# A nanobody against an ATP-binding cassette domain-containing protein

Let's begin with our starting design, a nanobody whose three CDR loops and neighbouring framework rest against a gammaproteobacterial ATP-binding cassette domain-containing protein. Every structure and binding effect here is computed, not measured in a laboratory.

The target: MVQPSDNVEFGPKPGPEPLFQLTGQDLGYGSQAVLKQLHLSIHAGEKVALLGPSGSGKSTLLRKLYHQQRHRCALLPQQLGLVEVLSVFHNIYMGRLSQRSALYNLFNLISPRPEPVTQIRSLAESLGIESLLWRSVDSLSGGQQQRTALGRALYQNCQLFIGDEPVSSVDPFRAESMLSLINQQHQTVVVALHDREQALSHFDRIIGLSRGRIVLDQPCSELEPQQLAAIYRS

The starting nanobody: EVQLVESGGGQVETGGSLRLSCQASGSVSSIKRMAWFRQRPGKEREFVATILIADDRTTYGSSVKGRFTISRDNAKSTVYLQMNSLKPEDTAVYYCYALTLDSRSWGQGTQVTVSS

The two are predicted to dock like this:
């Protein structure tokens, strides 16, 4: 198996086994094969941006990777999955439902306890949505909803993060801070992006998809910018 | 367009320290990351260290991790490479590198020689 880094060190030295691995598998959604014969390894400590046009297979790839580590990995999916009638607080709290008893969860639905309130308020402040903490999600803009969904994923406090266009609905200034928070909080990050500038500004390795195939897999330190543009010109 | 000028190279004994500087000029606001590469005698150019302009996150090559530190001065558009515990194997021409969305730029290089 060929290592995607090809003799270039970025971040911690790779361990003996990858966290995520694909070995020539066809991947699809339902009965359709969307990705064919992909070879990919991602190790602990990597900050990876996945680039490509719409329909190139990014979401399919991300979901396959997520299922390899689903118990240790926070996921921010393209369809956010927020409970729109509940508050920002309650939606973020859902990131830890499996970590707490059913009774404690029910109590926090009715009468939020000080510990989760303190934790989630701090997180909401870092995302610029503290003033909206008790607002129902259905009253929020798309960008505010996206920040709420990121808050839910961050609240999980996992070492691994997979996000499908986690900043697509937010303004550029907010997008930069959100990508920084993702990279600061997680040891290993795999994020699908459309914006080449965001990928170059925040990530160490670029994987380019086009028409279901990996057409680029290089560390940013060895990248020629024309290679990024070429991902989208097919 | 971005222009890069390296300085601070020279000769130093094994175990010594040097600090390289790289001054960027031109379209400096377009730079997304800056880095150092080196070319050892008879070898291909290799990655040494990088710093991301957006959040100052740094990454190092395995041969220099723990010994070299990349940093920058926001006010002067200058990137530094602090090289400690130098070894004869670190003898190389060190190149400054800048990556923008549309181009990459290299400096002319500065020689570092580490004597036994």
């Amino acid at each position: 198996m060929v290592q995607p880094s090809d003799n270039v060190e970025f971040g911690p030295k790779p361990g003996p086994e990858p966290l995520f691995q694909l070995t020539g598998q066809d991947l699809g959604y339902g009965s359709q094969a969307v990705l064919k014969q992909l070879h990919l390894s991602i190790h602990a400590g990597e900050k990876v941006a996945l680039l490509g046009p719409s329909g190139s297979g990014k979401s399919t790839l991300l979901r396959k990777l997520y299922h390899q580590q689903r118990h240790r990995c926070a996921l921010l999916p393209q369809q956010l999955g927020l409970v729109e009638v509940l508050s920002v607080f309650h939606n973020i709290y859902m990131g830890r439902l499996s970590q707490r008893s059913a009774l404690y969860n029910l109590f926090n639905l009715i009468s939020p306890r000080p510990e989760p309130v303190t934790q989630i308020r701090s997180l909401a402040e870092s995302l610029g949505i503290e003033s909206l903490l008790w607002r129902s999600v259905d009253s929020l803009s798309g960008g505010q909803q996206q920040r709420t969904a990121l808050g839910r994923a961050l609240y999980q406090n996992c070492q691994l993060f997979i996000g499908d266009e986690p900043v697509s609905s937010v303004d550029p200034f907010r997008a930069e801070s959100m990508l920084s928070l993702i990279n600061q909080q997680h040891q290993t990050v795999v994020v699908a992006l459309h914006d080449r500038e965001q990928a170059l500004s925040h990530f160490d390795r670029i994987i380019g998809l086009s028409r279901g195939r990996i057409v680029l897999d290089q560390p940013c330190s060895e990248l020629e910018p024309q290679q990024l543009a070429a991902i989208y010109r097919s | 367009e971005v222009q890069l000028v390296e300085s601070g190279g020279g000769q130093v004994e094994t175990g010594g320290s040097l600090r390289l500087s790289c001054q960027a000029s031109g379209s400096v606001s377009s730079i997304k990351r800056m880095a150092w590469f080196r070319q050892r005698p008879g070898k291909e150019r290799e990655f040494v260290a990088t710093i991301l302009i957006a959040d100052d996150r740094t990454t190092y090559g395995s041969s220099v991790k723990g010994r070299f530190t990349i940093s920058r001065d926001n006010a002067k558009s200058t990137v530094y490479l602090q090289m400690n515990s130098l070894k004869p194997e670190d003898t190389a021409v060190y190149y400054c590198y800048a990556l923008t969305l549309d181009s990459r730029s290299w400096g002319q290089g500065t020689q570092v020689t580490v004597s036994s």

Numbering runs sequentially along each chain, without an antibody scheme. In the binder's CDR1, Lys32 pairs with target Glu197, and Arg33 hydrogen-bonds to the backbone of target Leu200 and Phe203. CDR2 lies against target Ser201, His202 and Asp204, while CDR3 reaches Arg196, Glu224 and Pro225. Edited residues always belong to the binder, and the partners they touch belong to the target.

## p.Leu52Phe, p.Leu99Pro and p.Arg104Ile

Leu52 rests on Ser201 and His202, Leu99 on Leu200 and Pro225, and Arg104 pairs with Glu224. In our computational screen, this variant is predicted to bind more weakly than the start, which remains the running best. No reliable pose emerges. Losing the salt bridge or forcing proline into CDR3 could be responsible.

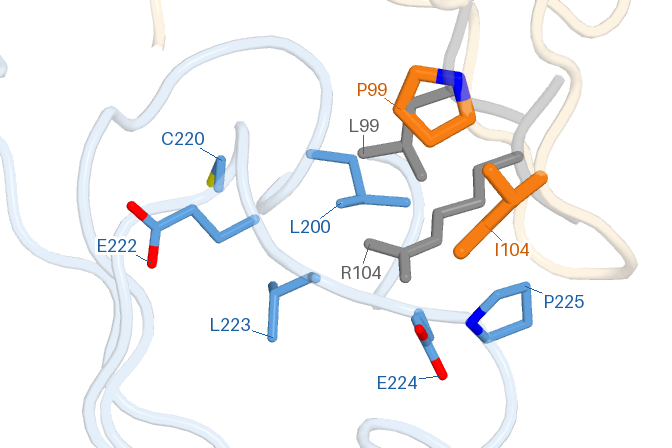
Here are p.Arg104Ile and p.Leu99Pro near target Leu200, Glu224 and Pro225, with old side chains gray, new ones orange and target residues blue. The close-ups each come from a single predicted structure, whose polar contacts are dashed; a bond that most other predictions lack is treated as absent in the text.

## p.Arg33Lys, p.Leu52Asn, p.Arg57Tyr and p.Tyr97Leu

We have met Arg33 and Leu52. Arg57 touches Lys47, bonds to the His202 backbone and pairs with Asp204, while Tyr97 only grazes Cys220, Ser221 and Leu223. The predicted effect on binding is favorable, and all four edits enter the running best.

The pose shifts. Lys33 keeps the backbone hydrogen bonds and takes over the Asp204 salt bridge. Tyr57 retains Lys47, while Asn52 and Leu97 make only glancing contact. Elsewhere, Thr59 bonds to Asp204 and Arg104 to the Ser221 backbone. Removing a positive charge beside target Lys47 may help, though we cannot credit any single edit.

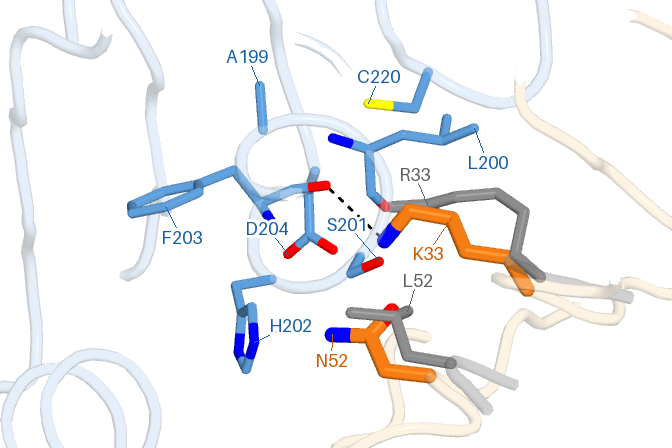
We see p.Arg33Lys and p.Leu52Asn beside target Leu200, Ser201, His202, Phe203 and Asp204.

## p.Lys32Arg, p.Ala54Ser and p.Arg104Met

Lys32 pairs with Glu197, and Ala54 brushes Glu176, Ser201 and His202. Arg104 holds Glu224 and the backbone of Ser221 and Leu223. Predicted affinity turns out far lower, so we keep the running best. The placement becomes uncertain, perhaps because methionine cannot replace arginine's polar bonds.

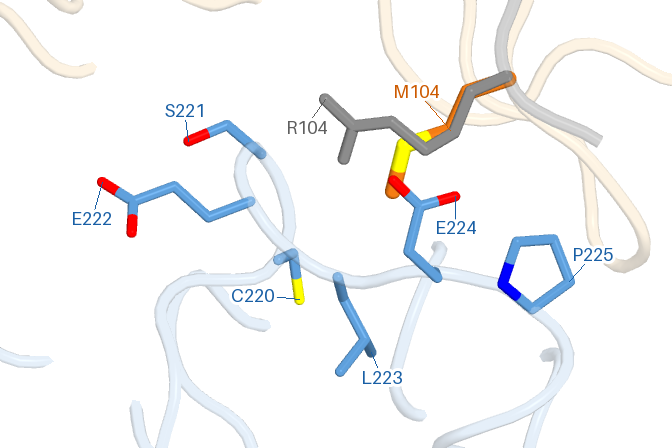
With the variant laid onto the earlier pose, p.Arg104Met appears beside target Ser221, Leu223 and Glu224.

## p.Asp55Met, p.Thr100Ser and p.Ser103Gly

All three old residues are peripheral: Asp55 skims Ser180 and His202, Thr100 skims Leu200, and Ser103 skims Pro225. Looking at this variant, the computed verdict is favorable, and it becomes the running best.

Met55 now lies against Glu176, Ser177 and Ser180, while Ser100 and Gly103 stay marginal. The pose moves again, bringing Lys32 onto Ser201 and Lys33 onto Phe10 and Ser201. A neutral, flexible side chain plausibly suits the helix around acidic Glu176 better than aspartate does, but the other edits may contribute.

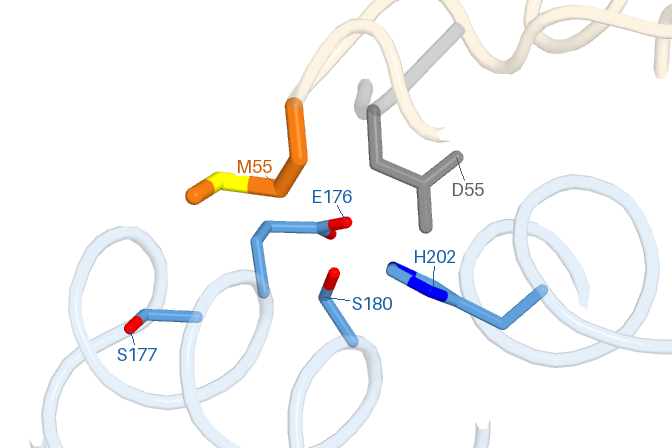
This view shows p.Asp55Met with target Glu176, Ser177, Ser180 and His202.

## p.Lys33Arg, p.Asn52Ile, p.Tyr57Arg and p.Gly103Ser

In the current pose, Lys33 holds Asp204 and the Leu200 and Phe203 backbone. Asn52 hydrogen-bonds to Ser201 and His202, Tyr57 meets Asn183 and Gln184, and Gly103 grazes Pro225. Our screen predicts much weaker binding, and the running best stands. There is no dependable pose. Three edits restore starting residues, so context may matter, and isoleucine lacks asparagine's hydrogen-bonding side chain.

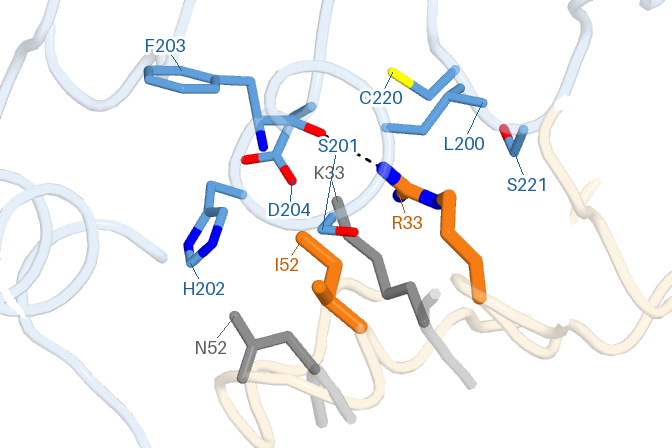
Here p.Lys33Arg and p.Asn52Ile appear with target Leu200, Ser201, His202 and Asp204.

## p.Lys33Phe, p.Asn52Thr, p.Leu97Phe and p.Arg104Lys

Lys33, Asn52 and Arg104 all supply hydrogen bonds, and Leu97 sits against Phe10 and Ser221. The modelled effect on binding is strongly detrimental, and we drop these edits. The binder finds no convincing position, possibly because several polar contacts are disturbed just as two bulky rings arrive.

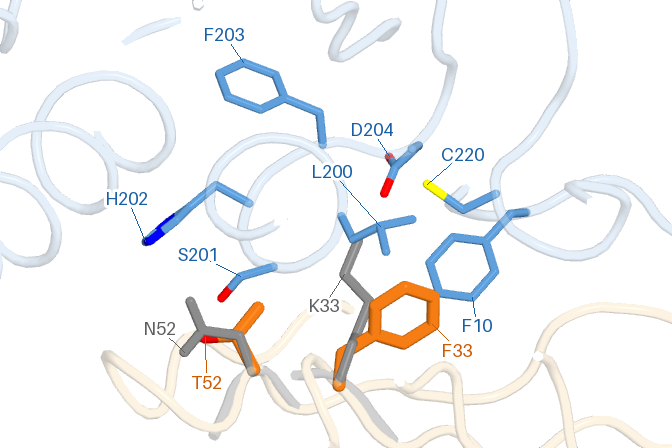
Overlaid on the earlier pose, p.Lys33Phe and p.Asn52Thr are shown near target Phe10, Ser201 and Asp204.

## p.Thr50Ser, p.Asn52Lys and p.Leu97Ala

Thr50 and Leu97 both touch Phe10, and Asn52 bonds to Ser201 and His202. Expected affinity comes out far lower, leaving the running best in place. Without a trustworthy pose, we can only infer that smaller side chains uncover Phe10, or that lysine is too long for asparagine's place.

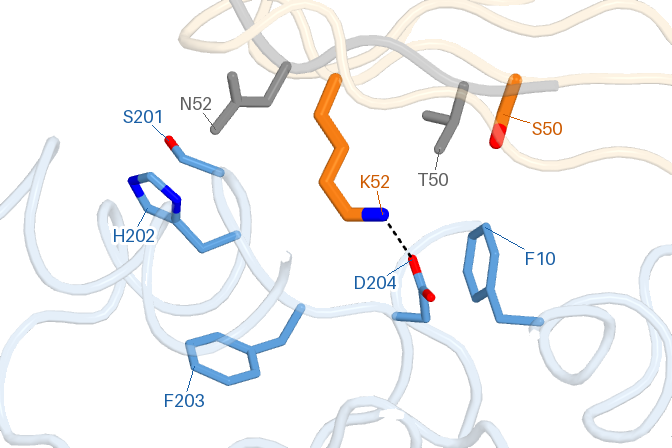
We see p.Asn52Lys and p.Thr50Ser near target Phe10, Ser201 and His202.

## p.Gly103Arg

Gly103 has only a faint contact with Pro225. For this edit, the predicted binding verdict is strongly unfavorable, and glycine stays. No clear pose forms, which so faint a contact does not explain. Serine served here earlier, so arginine's bulk or charge may be the difficulty.

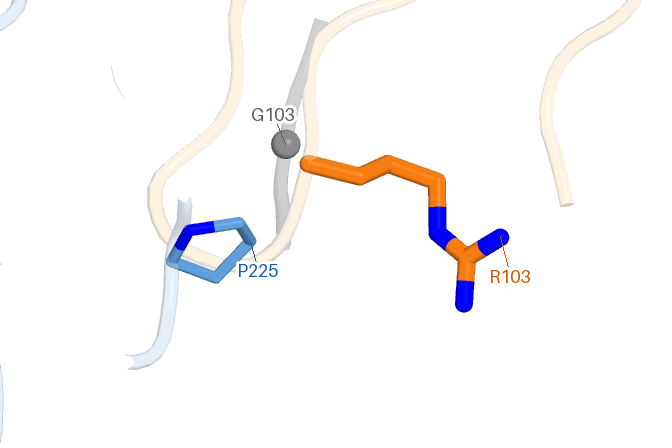
This is p.Gly103Arg beside target Pro225.

## p.Lys33Phe

Lys33 touches Phe10 and Ser201, bonds to the Leu200 and Phe203 backbone, and pairs with Asp204. In our screen, this lone edit is predicted to weaken binding greatly, so lysine remains. The pose becomes unreliable. A phenyl ring offers neither charge nor hydrogen-bond donors, which suggests that this site needs both.

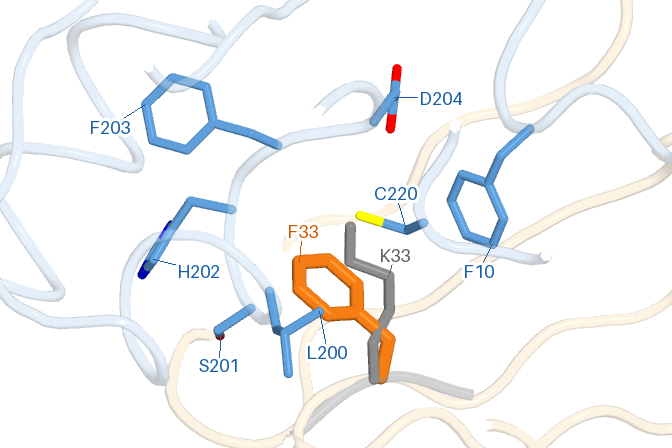
Placed on the earlier pose, p.Lys33Phe is drawn with target Phe10, Leu200, Phe203 and Asp204.

## p.Lys32Met, p.Thr50Ala, p.Asn52Ser and p.Tyr57Ile

Lys32 pairs with Glu197, Thr50 touches Phe10, Asn52 bonds to Ser201 and His202, and Tyr57 bonds to the Asn183 backbone. The computed effect on binding is severely detrimental, and nothing carries forward. No arrangement is convincing. Methionine's inability to form the Glu197 salt bridge is one of several possible causes.

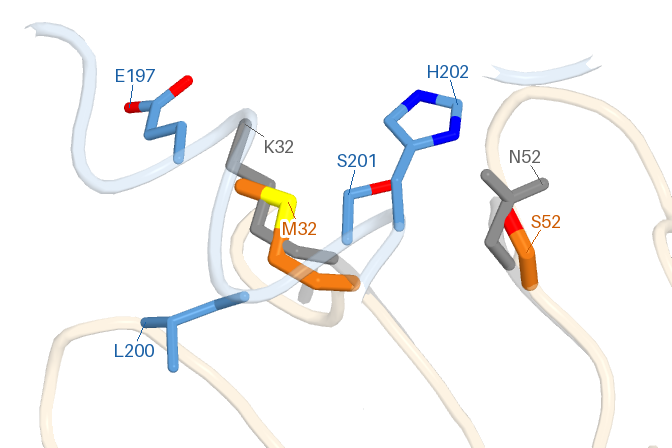
Here are p.Lys32Met and p.Asn52Ser with target Glu197, Ser201 and His202.

## p.Leu97Met, p.Leu99Glu, p.Leu101Ile and p.Gly103Ser

Leu97 and Leu99 share Phe10, Leu101 lies on Arg196, Glu197 and Leu200, and Gly103 brushes Pro225. Predicted affinity turns out much lower, so the running best holds. The variant has no secure placement. Putting glutamate's charge against Phe10 and Cys220 is a likely cost, though we cannot isolate it.

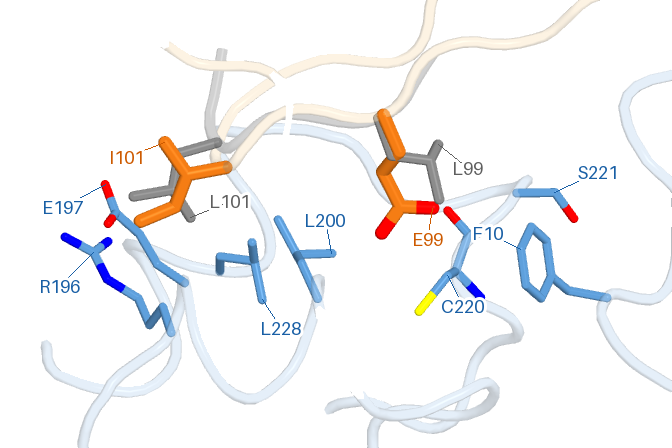
On the earlier pose, p.Leu101Ile and p.Leu99Glu appear near target Phe10, Glu197, Leu200 and Cys220.

## p.Leu99Phe

Leu99 nestles against Phe10 and Cys220. Looking at this edit, the modelled verdict is heavily unfavorable, and we keep leucine. We get no reliable pose. Both residues are hydrophobic, so shape probably matters: a rigid ring may not fit where leucine does.

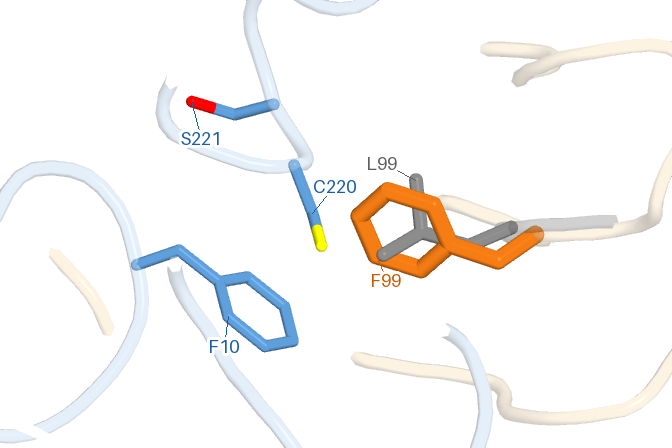
This view shows p.Leu99Phe beside target Phe10, Cys220 and Ser221.

## p.Asn52Val, p.Tyr57Met, p.Leu99Phe and p.Ser100Ile

Asn52 and Tyr57 provide CDR2 hydrogen bonds, Leu99 meets Phe10 and Cys220, and Ser100 grazes Leu200. Our screen predicts far weaker binding, and the running best is unchanged. The pose is unresolved. Since p.Leu99Phe is predicted to be damaging alone, we learn little about its companions.

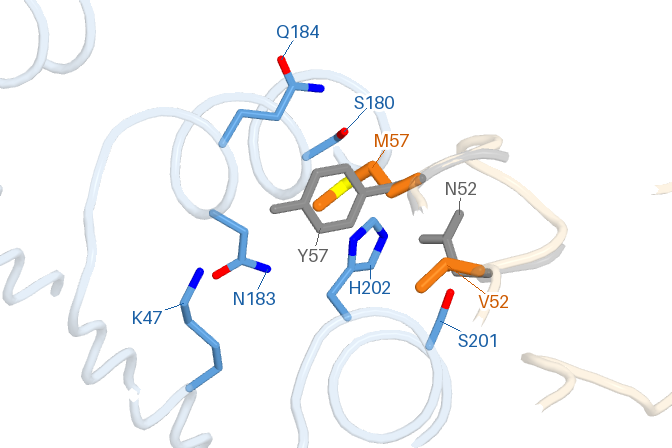
Superimposed on the earlier pose, p.Tyr57Met and p.Asn52Val appear with target Asn183, Gln184, Ser201 and His202.

## p.Lys32His, p.Lys33Arg, p.Met55Gly and p.Tyr57Arg

Lys32 and Lys33 pair with Glu197 and Asp204, Met55 covers Glu176, Ser177 and Ser180, and Tyr57 touches Asn183 and Gln184. The predicted effect on binding is strongly detrimental, so we set these edits aside.

Here we have a shifted pose to inspect. Arg33 keeps the backbone bonds and salt bridge. His32 bonds to Ser201 but loses the Glu197 charge pairing, and Gly55 makes no lasting contact. Arg57 reaches Asp204 but sits close to positive Lys47. Binder Ala35 and Phe37 also leave Phe10. Together, these costs probably outweigh the new contacts.

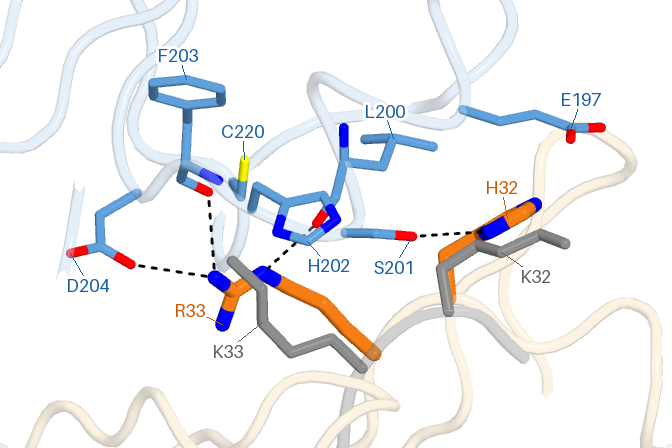
We see p.Lys33Arg and p.Lys32His with target Glu197, Leu200, Ser201 and Asp204.

## p.Tyr57Leu, p.Leu101Asn and p.Arg104Phe

Tyr57 rests on Asn183 and Gln184, Leu101 on Arg196, Glu197 and Leu200, and Arg104 pairs with Glu224. Computed affinity ends up far lower, and the running best stays. No pose is dependable, perhaps because two polar anchors and a hydrophobic contact go at once.

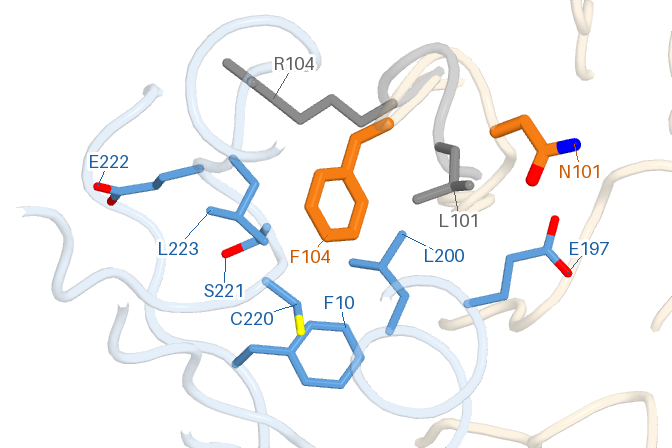
Set onto the earlier pose, p.Arg104Phe and p.Leu101Asn are shown near target Glu197, Leu200, Ser221 and Leu223.

## p.Asp56Gly

Asp56, in CDR2, has no persistent partner on the target. For this edit, the predicted binding verdict is favorable, and it joins the running best. Gly56 makes no lasting contact either, and Asn52 loses its hydrogen bond to His202, so the contacts do not explain the gain. Glycine might ease the loop's turn, or removing a negative charge might suit this acidic surface.

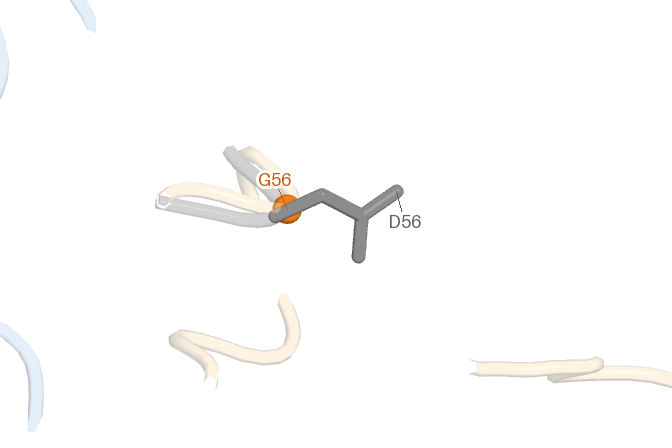
Here is p.Asp56Gly, with no target residue close enough to draw.

## What this target wants from a binder

That last variant is the overall best, with a confidently modelled interface and far stronger predicted binding than the start. It carries p.Arg33Lys, p.Leu52Asn, p.Asp55Met, p.Asp56Gly, p.Arg57Tyr, p.Tyr97Leu, p.Thr100Ser and p.Ser103Gly.

The final nanobody: EVQLVESGGGQVETGGSLRLSCQASGSVSSIKKMAWFRQRPGKEREFVATINIAMGYTTYGSSVKGRFTISRDNAKSTVYLQMNSLKPEDTAVYYCLALSLDGRSWGQGTQVTVSS

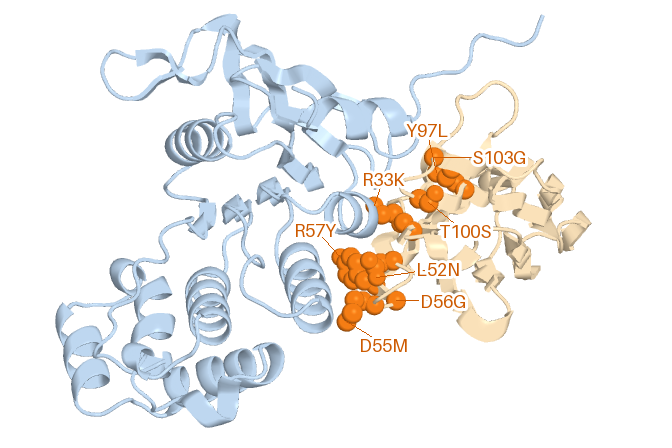
The whole final complex shows the target in pale blue, the binder in pale orange, and side chains that differ from the start as orange spheres.

The predictions favor a snug, largely hydrophobic cradle for target Phe10, built from binder Ala35, Phe37, Phe47, Thr50, Leu97 and Leu99. Around it, they favor positive side chains: Lys32 for target Glu197, Lys33 for the Leu200 and Phe203 backbone, and Arg104 for Glu224 and the nearby backbone. Binder Leu101 adds packing against Arg196 and Glu197.

In CDR2, they favor a small polar Asn52 at target Ser201, neutral Met55 and Tyr57 along the helix from Glu176 to Gln184, and glycine at 56. Many of these preferences rest on combined edits and remain tentative. The clearest predicted warnings come from single edits: avoid phenylalanine at binder positions 33 and 99, and arginine at 103.